# A minibinder interface on a putative 3-methyladenine DNA glycosylase

The binder covers a mixed surface on a putative 3-methyladenine DNA glycosylase from Actinomycetes. A tyrosine, a methionine and a histidine form one patch, and the target's helices and loops add several positively charged arginines. The binder is a largely helical protein of 82 residues.

Target sequence: MDRELFLSPALEVAPRLLGATLSVTGDDGLGSAGTVAIRITEVEAYHGVGTPGPYDPGSHSKDRRTERNASMFGPPGHAYVYFSYGMHFALNMVCSPEGTASGVLIRAGEVVEGGEIAQRRRSAKRGGATVPQHMLARGPGNVAAALGIARETHDGLDLFEAPFAVARDGAVSGRITSGPRVGVAGEAGGPAFPWRFWLADEPSVSAFRPGRGAPKPPRRERSPR

Starting binder sequence: MDELWKDLGFKSKEEYEKFREKVRKFFKEKGLKINEEKMELLMKFLVVKAHFDDEEIPIKAKKLFGLTYKEFKEVIEIYQNS

Predicted structure:
């Protein structure tokens, strides 16, 4: 994986992240220490202020830089981690040259290393219930939980330096599919913004749910998942 | 700056407040209590539910709001039609 990839806008970067391995090494302070790695299977692109292309009303940085979204304007190839309404963390990979804002939300992956660690982290949040392997990092909150990511410890960090590593070991296995973003309200969640990308037939890919007021895609373009 | 109503996809605070009143009425009709803190949490959950597994949604709806999955789906229908 070449760091220079992330100089491109998020819409160009996102499909090229599918099949890449993202790993995080660390101690979460809850007795689960080590490396967890996922093979990325689902992503979403978001474009903010200064990014070439159509205005994205679904982006956190669509209008201006704030304290909350400041890391999204930082150097490409860095993490932007936010705590979504106090309920879960979400990991984004910063794209575009510093000072412009675009990013890729990591929505899902298959855990390929550190499954016992990911299981402990995920089970702890479910009262000790065992999580099926394909669900460990299915959905953005679960990606962050499985990897042990938090805003306080990981926001703004370089994805090419510890505790992160990003790599691609070979050609993408599987068909790349695109469609509307999950749960994004209004036009930004409709077919005019087919800015979600996933590997077809991967069980780790999260379920699609339309956002409120999002226009429906044409019948034969609707994602079954 | 709190933009929760925008993230929910409402065009105005007035439309959002009308939706919140429908939710209060729904809880009352089911014999369920909802204070302002729980209402705010439910509104936030409606935004972020897309980030949870399908299997987790019923568990959280029951734990956080005292709603059966059927009742939670009724709230979703109110939300989508508001």
């Amino acid at each position: 994986m070449d760091r220079e990839l992330f100089l491109s806008p998020a819409l160009e970067v996102a499909p090229r992240l599918l099949g890449a391995t993202l790993s995080v090494t660390g101690d979460d302070g809850l007795g689960s220490a080590g490396t967890v790695a996922i093979r990325i299977t689902e992503v979403e692109a978001y474009h903010g202020v200064g990014t070439p292309g159509p205005y994205d009303p679904g982006s956190h940085s669509k209008d201006r830089r704030t304290e909350r979204n400041a890391s999204m304007f930082g150097p490409p190839g860095h993490a932007y981690v936010y705590f979504s309404y106090g309920m879960h963390f979400a990991l984004n990979m910063v794209c575009s040259p510093e000072g412009t804002a675009s990013g890729v939300l990591i929505r899902a992956g298959e855990v390929v290393e550190g499954g016992e660690i990911a299981q402990r982290r995920r089970s702890a949040k479910r009262g000790g219930a065992t999580v099926p392997q394909h669900m460990l990092a299915r959905g953005p909150g679960n990606v962050a939980a499985a990897l042990g990511i938090a805003r306080e410890t990981h926001d703004g960090l370089d994805l090419f330096e510890a505790p992160f590593a990003v790599a691609r070991d070979g050609a993408v296995s599987g068909r790349i599919t695109s469609g509307p973003r999950v749960g994004v309200a209004g036009e930004a969640g409709g077919p005019a913004f087919p800015w979600r990308f996933w590997l077809a037939d991967e069980p780790s890919v999260s379920a699609f749910r339309p956002g409120r007021g999002a226009p429906k895609p044409p019948r034969r373009e609707r994602s079954p998942r | 700056m709190d933009e929760l109503w925008k993230d929910l996809g409402f065009k105005s605070k007035e439309e959002y407040e009308k939706f919140r009143e429908k939710v209060r009425k729904f809880f009352k009709e089911k014999g369920l209590k909802i204070n302002e803190e729980k209402m705010e949490l439910l509104m936030k959950f409606l935004v972020v539910k897309a980030h949870f597994d399908d299997e987790e949604i019923p568990i959280k709806a029951k734990k956080l709001f005292g709603l059966t999955y059927k009742e939670f789906k009724e709230v979703i229908e109110i939300y989508q039609n508001s």

All structures and outcomes here are computed predictions, not measurements. Each mutant is made from the working design, the best binder so far, and is compared with it.

## Contacts at target Tyr85 and Arg212

The first mutant changes binder lysine 44 to tryptophan in helix 3, where the lysine lies against target Tyr85. As a result of the edit, predicted affinity drops, and lysine stays. Trp44 still meets the tyrosine and binder Phe52 gains target Met87, but binder Leu4 loses its contact with Tyr85. The bulky ring may crowd a patch that a slender lysine chain can share with its neighbors.

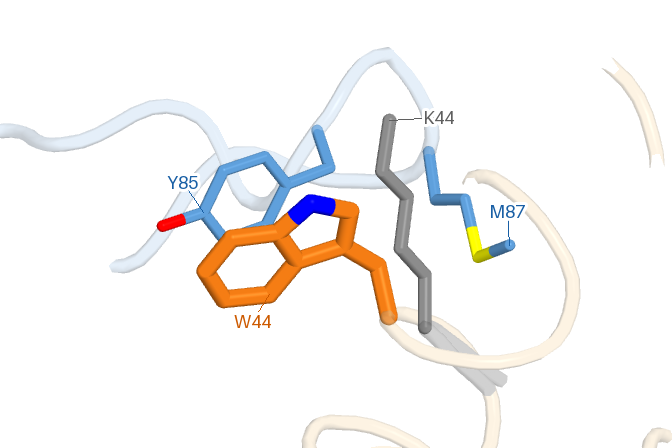
Lysine 44 to tryptophan beside target Tyr85 and Met87, with the old side chain in gray, the new one in orange and target residues in blue. In every panel, a dashed line is a polar contact in that particular model; the text goes by what most predictions agree on, which may be fewer bonds.

Binder Phe10, in the loop after helix 1, rests against target Arg212. The mutant carrying phenylalanine 10 to lysine is classed by the prediction as strongly affinity-reducing and is set aside. No reliable bound arrangement emerges, so its contacts cannot be read. A plausible reason is that an aromatic ring pairs well with arginine, whereas lysine brings a like charge.

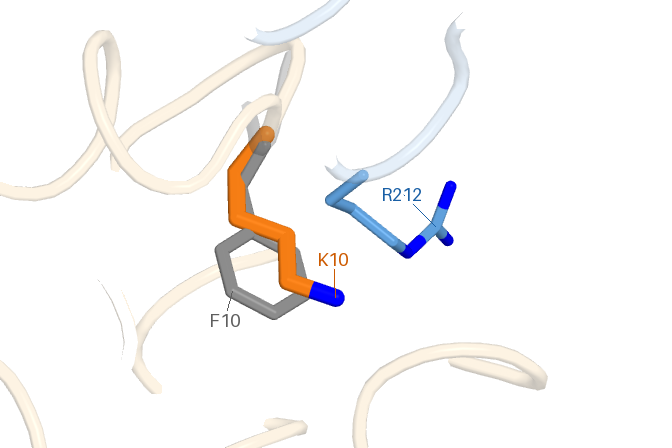
Phenylalanine 10 to lysine, shown with target Arg212.

In binder helix 1, the edit glutamate 3 to isoleucine replaces a residue that only grazes target Tyr85. It makes modelled binding little different and is not kept. Ile3 is just as peripheral, and binder Glu55 loses its contact with target Met135 at no evident cost. A hydrophobic side chain probably finds little to bury here.

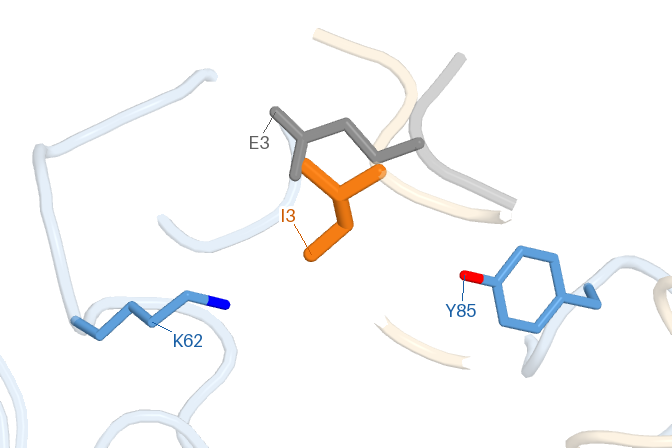
Glutamate 3 to isoleucine, shown with target Lys62 and Tyr85.

Changing binder glutamate 3 to lysine reverses the charge at the same glancing contact. The edit appears to have almost no effect on predicted binding, so the starting sequence remains the working design. Lys3 also just brushes target Tyr85. Acidic, hydrophobic and basic residues fare alike, which suggests that this position contributes little.

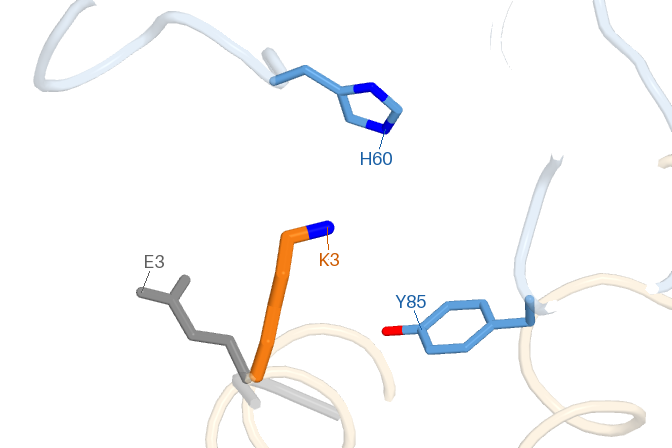
Glutamate 3 to lysine, shown with target His60 and Tyr85.

## The binder's acidic stretch and N-terminal contacts

The next edit, glutamate 55 to aspartate, shortens a side chain in binder helix 4 that touches target Met135 and forms a salt bridge with target Arg138. Predicted binding after this edit is improved, and the mutant becomes the working design. The binder shifts, and Asp55 forms salt bridges with target Arg122 and Arg126 while resting against the latter.

Binder His51 also changes partners, giving up its hydrogen bond to target His88. Its backbone now bonds to target Arg107, as that of binder Ala50 did before, and it gains hydrogen bonds to the backbone of target Val182 and Gly183. The benefit may come from the shorter acid's fit between the arginines, from this wider rearrangement, or from both.

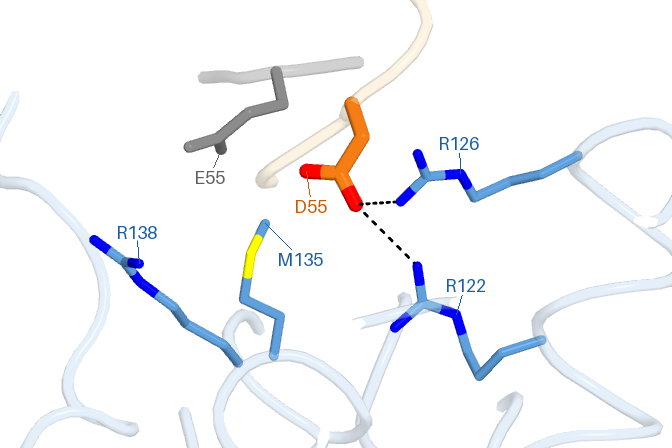
Glutamate 55 to aspartate, shown with target Arg122, Arg126, Met135 and Arg138.

Changing binder aspartate 55 to glutamine puts a longer, neutral side chain in place of the acid paired with target Arg122 and Arg126. The edit counts as a loss for predicted binding, and aspartate is retained. Gln55 lies against target Met135, both salt bridges disappear, and binder His51 loses its new hydrogen bonds. Charge and length change together, so either could be responsible.

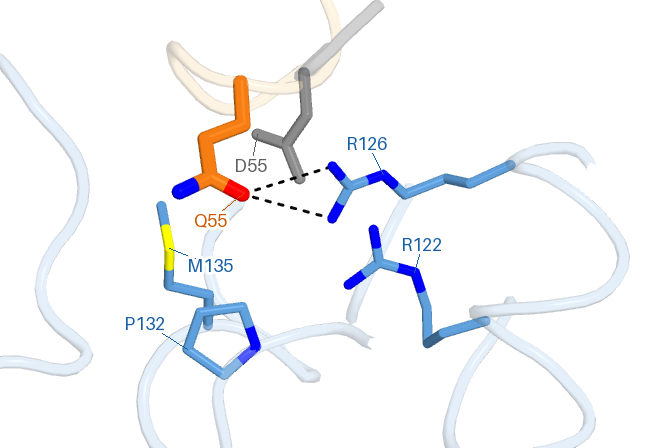
Aspartate 55 to glutamine, shown with target Arg122, Arg126, Pro132 and Met135.

A double mutant combines phenylalanine 10 to valine with aspartate 54 to histidine. In the working design, binder Phe10 leans on target Arg212, and binder Asp54 scarcely reaches target His88. As a result of the pair, much predicted affinity is lost, and neither edit is kept. In the shifted complex, Val10 hardly meets Arg212, and His54 lies against target Arg209. Losing the aromatic contact and removing an acid near arginines could each hurt, but this mutant does not separate them.

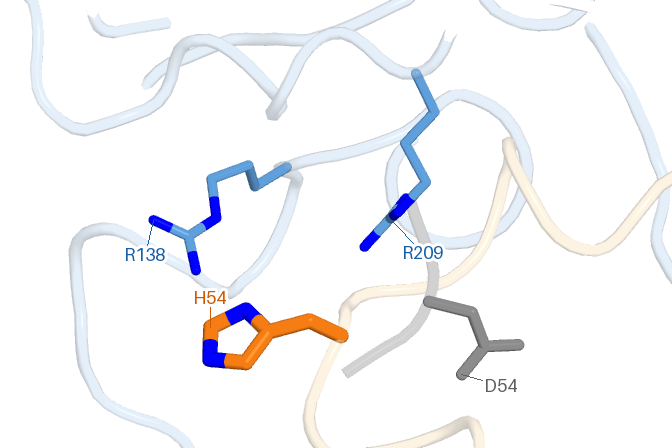
Aspartate 54 to histidine near target Arg138 and Arg209, with the old binder superimposed on the new pose.

Another mutant pairs aspartate 7 to tyrosine with phenylalanine 10 to serine. Binder Asp7 hydrogen-bonds to target Tyr85, while Phe10 contacts target Arg212. The computed classification is affinity-reducing, so the working design stands. The binder moves, Tyr7 settles against target His60 without the Tyr85 bond, and Ser10 hydrogen-bonds to Arg212. These new contacts apparently do not make up for the old ones, although neither edit can be blamed alone.

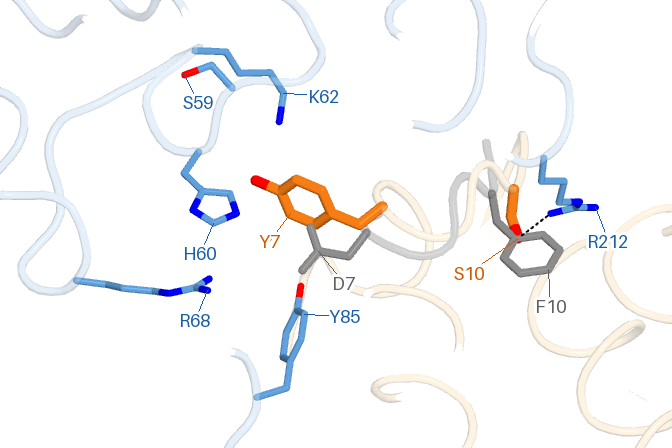
Aspartate 7 to tyrosine and phenylalanine 10 to serine, shown with target residues including His60, Tyr85 and Arg212.

The edits phenylalanine 19 to leucine and aspartate 55 to glutamate also come together. Binder Phe19, in helix 2, has no lasting target contact, while binder Asp55 pairs with target Arg122 and Arg126. The combination makes modelled binding weaker and is dropped. Leu19 likewise has no lasting contact, but the pose shifts, Glu55 returns to target Met135, and binder His51 returns to target His88. This largely reverses the earlier rearrangement and fits a preference for the shorter acid, though Leu19 may also contribute.

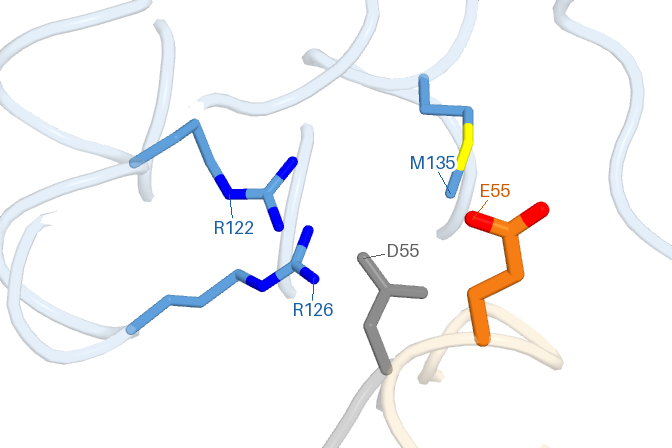
Aspartate 55 to glutamate, shown with target Arg122, Arg126 and Met135.

## Binder helix 3 and the loop after helix 1

The edit lysine 44 to methionine removes the charge from a binder side chain lying against target Tyr85, while keeping a similar shape. It appears to impair predicted binding and is not carried forward. Met44 preserves the tyrosine contact, yet binder His51 trades its bonds to target Arg107, Val182 and Gly183 for one to target His88. Both replacements tried here are uncharged, so lysine's charge may matter, but the local contacts do not explain the result.

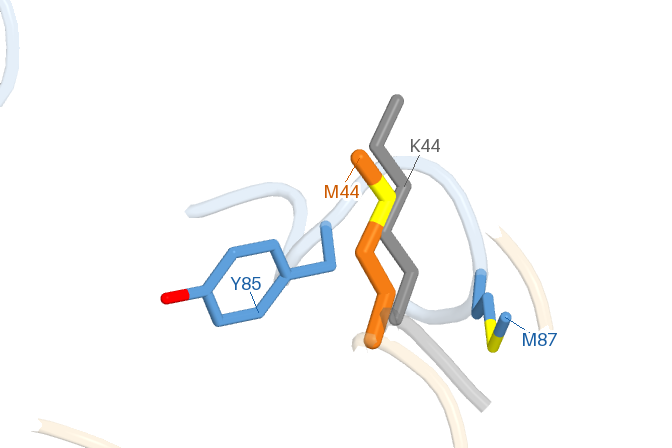
Lysine 44 to methionine, shown with target Tyr85 and Met87.

Near the end of helix 3, binder Ala50 sits against target Gly183. Predicted binding after changing alanine 50 to leucine is reduced, and alanine stays. Leu50 contacts target Arg209 instead, binder Val48 loses target Ser84 and Tyr85, and binder Asp53 loses target Gly139. The larger side chain probably keeps its neighbors from seating closely.

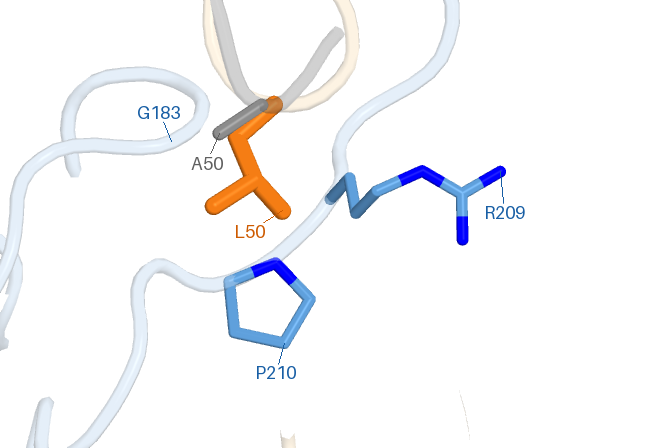
Alanine 50 to leucine, shown with target Gly183, Arg209 and Pro210.

Changing binder alanine 50 to tyrosine places an aromatic ring at the same contact with target Gly183. This too counts as a loss for modelled binding and is discarded. The binder shifts, with Tyr50 lying against target Arg209 and bonding through its backbone to target Arg107. Binder Lys49 loses its backbone bond to Arg209, and binder Val48 again leaves target Ser84. Both replacements suggest that this site suits a small residue.

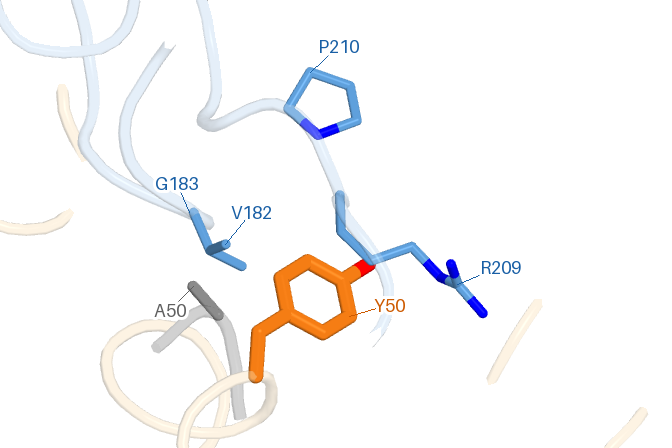
Alanine 50 to tyrosine, shown with target Val182, Gly183, Arg209 and Pro210.

The edit glycine 9 to tryptophan alters a binder loop residue whose backbone hydrogen-bonds to target Arg212. As a result, computed affinity falls, and glycine is retained. Trp9 keeps that bond and adds contact with target Ala185. Farther away, however, binder His51 loses its bond to target Gly183, and binder Asp55 and Glu56 each lose a contact with target Arg126. Added bulk or reduced loop flexibility may disturb how the rest of the binder sits.

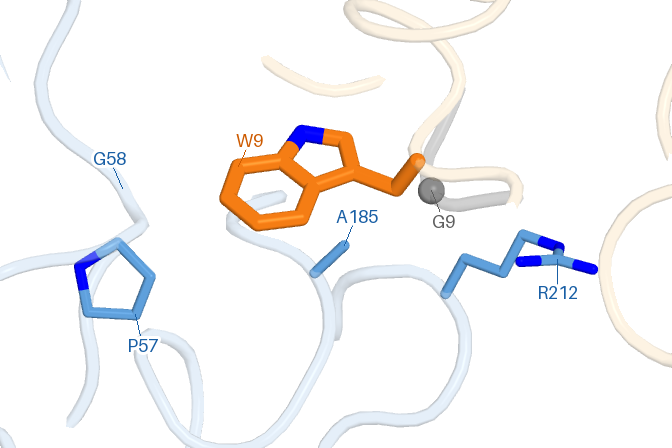
Glycine 9 to tryptophan, shown with target Pro57, Gly58, Ala185 and Arg212.

## The turn between binder helices 3 and 4, and beyond

Changing aspartate 53 to glutamate lengthens a binder loop residue that touches target Gly139 and forms a salt bridge with target Arg209. The prediction classes this mutant as affinity-enhancing, and it becomes the working design. Glu53 keeps both contacts and also reaches target Arg138 and Ser206. It hydrogen-bonds to the backbone of target Ala207 and, through its own backbone, to target Asn142. The extra reach at unchanged charge seems to outweigh losses elsewhere, including the salt bridge from binder Asp55 to target Arg122.

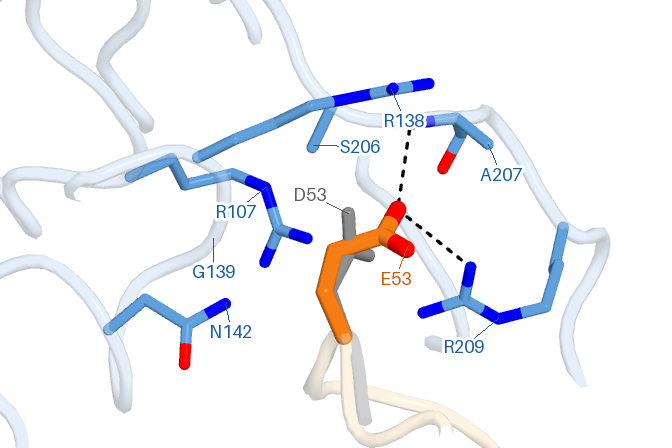
Aspartate 53 to glutamate, shown with target residues including Arg138, Gly139, Asn142, Ser206, Ala207 and Arg209.

The neighboring edit, aspartate 54 to glutamate, lengthens a binder residue that now rests against target His88 and hydrogen-bonds to it. It makes predicted binding much weaker and is not kept. Glu54 leaves the histidine for a salt bridge with target Arg209, the pose shifts, and binder His51 loses its bonds to target Arg107, Val182 and Gly183. The longer acid probably fits poorly beside His88, and a new salt bridge is not enough to compensate.

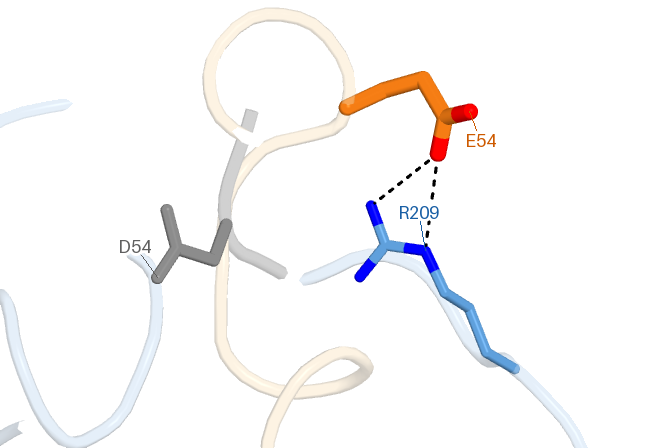
Aspartate 54 to glutamate near target Arg209, with the old binder superimposed on the new pose.

The next mutant joins histidine 51 to asparagine with proline 58 to alanine. Binder His51 bonds to target Arg107, Val182 and Gly183 and lies against Gly183 and Val184, while binder Pro58 has no persistent target contact. The pair appears to improve predicted binding, and both edits enter the working design.

The binder repositions, and Asn51 hydrogen-bonds to target His88 and Arg107 while nestling against His88 and Pro140. Binder Leu41 and Phe52 gain contact with target Met87. The compact amide may suit this polar site, and Ala58, still without a steady contact, may stabilize helix 4, so neither edit earns sole credit. The earlier bonds to target Val182 and Gly183 evidently are not essential.

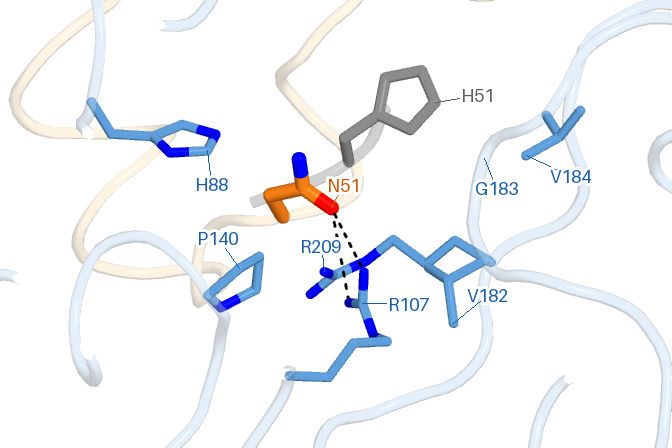
Histidine 51 to asparagine, shown with target residues including His88, Arg107, Pro140, Val182 and Gly183.

The edits methionine 43 to alanine and glutamate 77 to lysine change binder residues in helices 3 and 5 that make no consistent contact with the target. Modelled binding after the pair is essentially unchanged, and neither is adopted. The new residues do not engage the target either, which likely explains the tolerance.

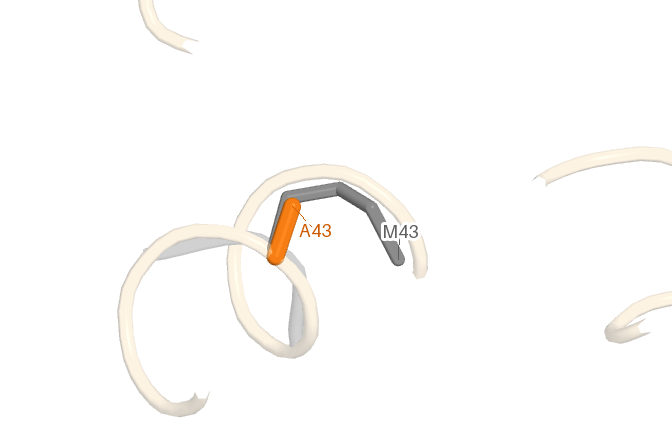
Methionine 43 to alanine, with no target residue near enough to be drawn.

## The interface as a whole

The best design carries histidine 51 to asparagine, aspartate 53 to glutamate, glutamate 55 to aspartate and proline 58 to alanine. Its predicted binding is far better than that of the starting design, and its interface is modelled with confidence.

Final binder sequence: MDELWKDLGFKSKEEYEKFREKVRKFFKEKGLKINEEKMELLMKFLVVKANFEDDEIAIKAKKLFGLTYKEFKEVIEIYQNS

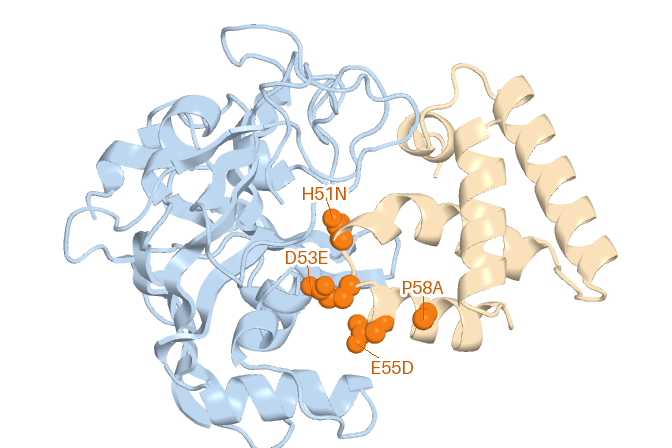
The final complex, with the target in pale blue, the binder in pale orange and side chains that differ from the start as orange spheres.

The predictions favor a binder that covers target Tyr85 and Met87 with nonpolar side chains, here Leu4, Leu41, Phe45, Val47, Val48 and Phe52. Binder Asp7 adds a hydrogen bond to the tyrosine, and lysine at position 44 is preferred over methionine or tryptophan. Beside target Arg212, they favor glycine at binder position 9 and phenylalanine at 10. At the end of helix 3, they favor a small residue at 50 and a hydrogen-bonding asparagine at 51, the latter tested only together with Ala58.

The target's arginines call for acids of the appropriate length. Binder Glu53 pairs with target Arg138, Asp54 with Arg209, Asp55 with Arg126, and Glu56 with Arg122 and Arg126. Binder positions 3, 43 and 77 tolerate the edits tried without benefiting from them. On these predictions, the changes to avoid are bulk at 9 or 50, loss of the aromatic ring at 10, and side chains longer than aspartate at 54 or 55.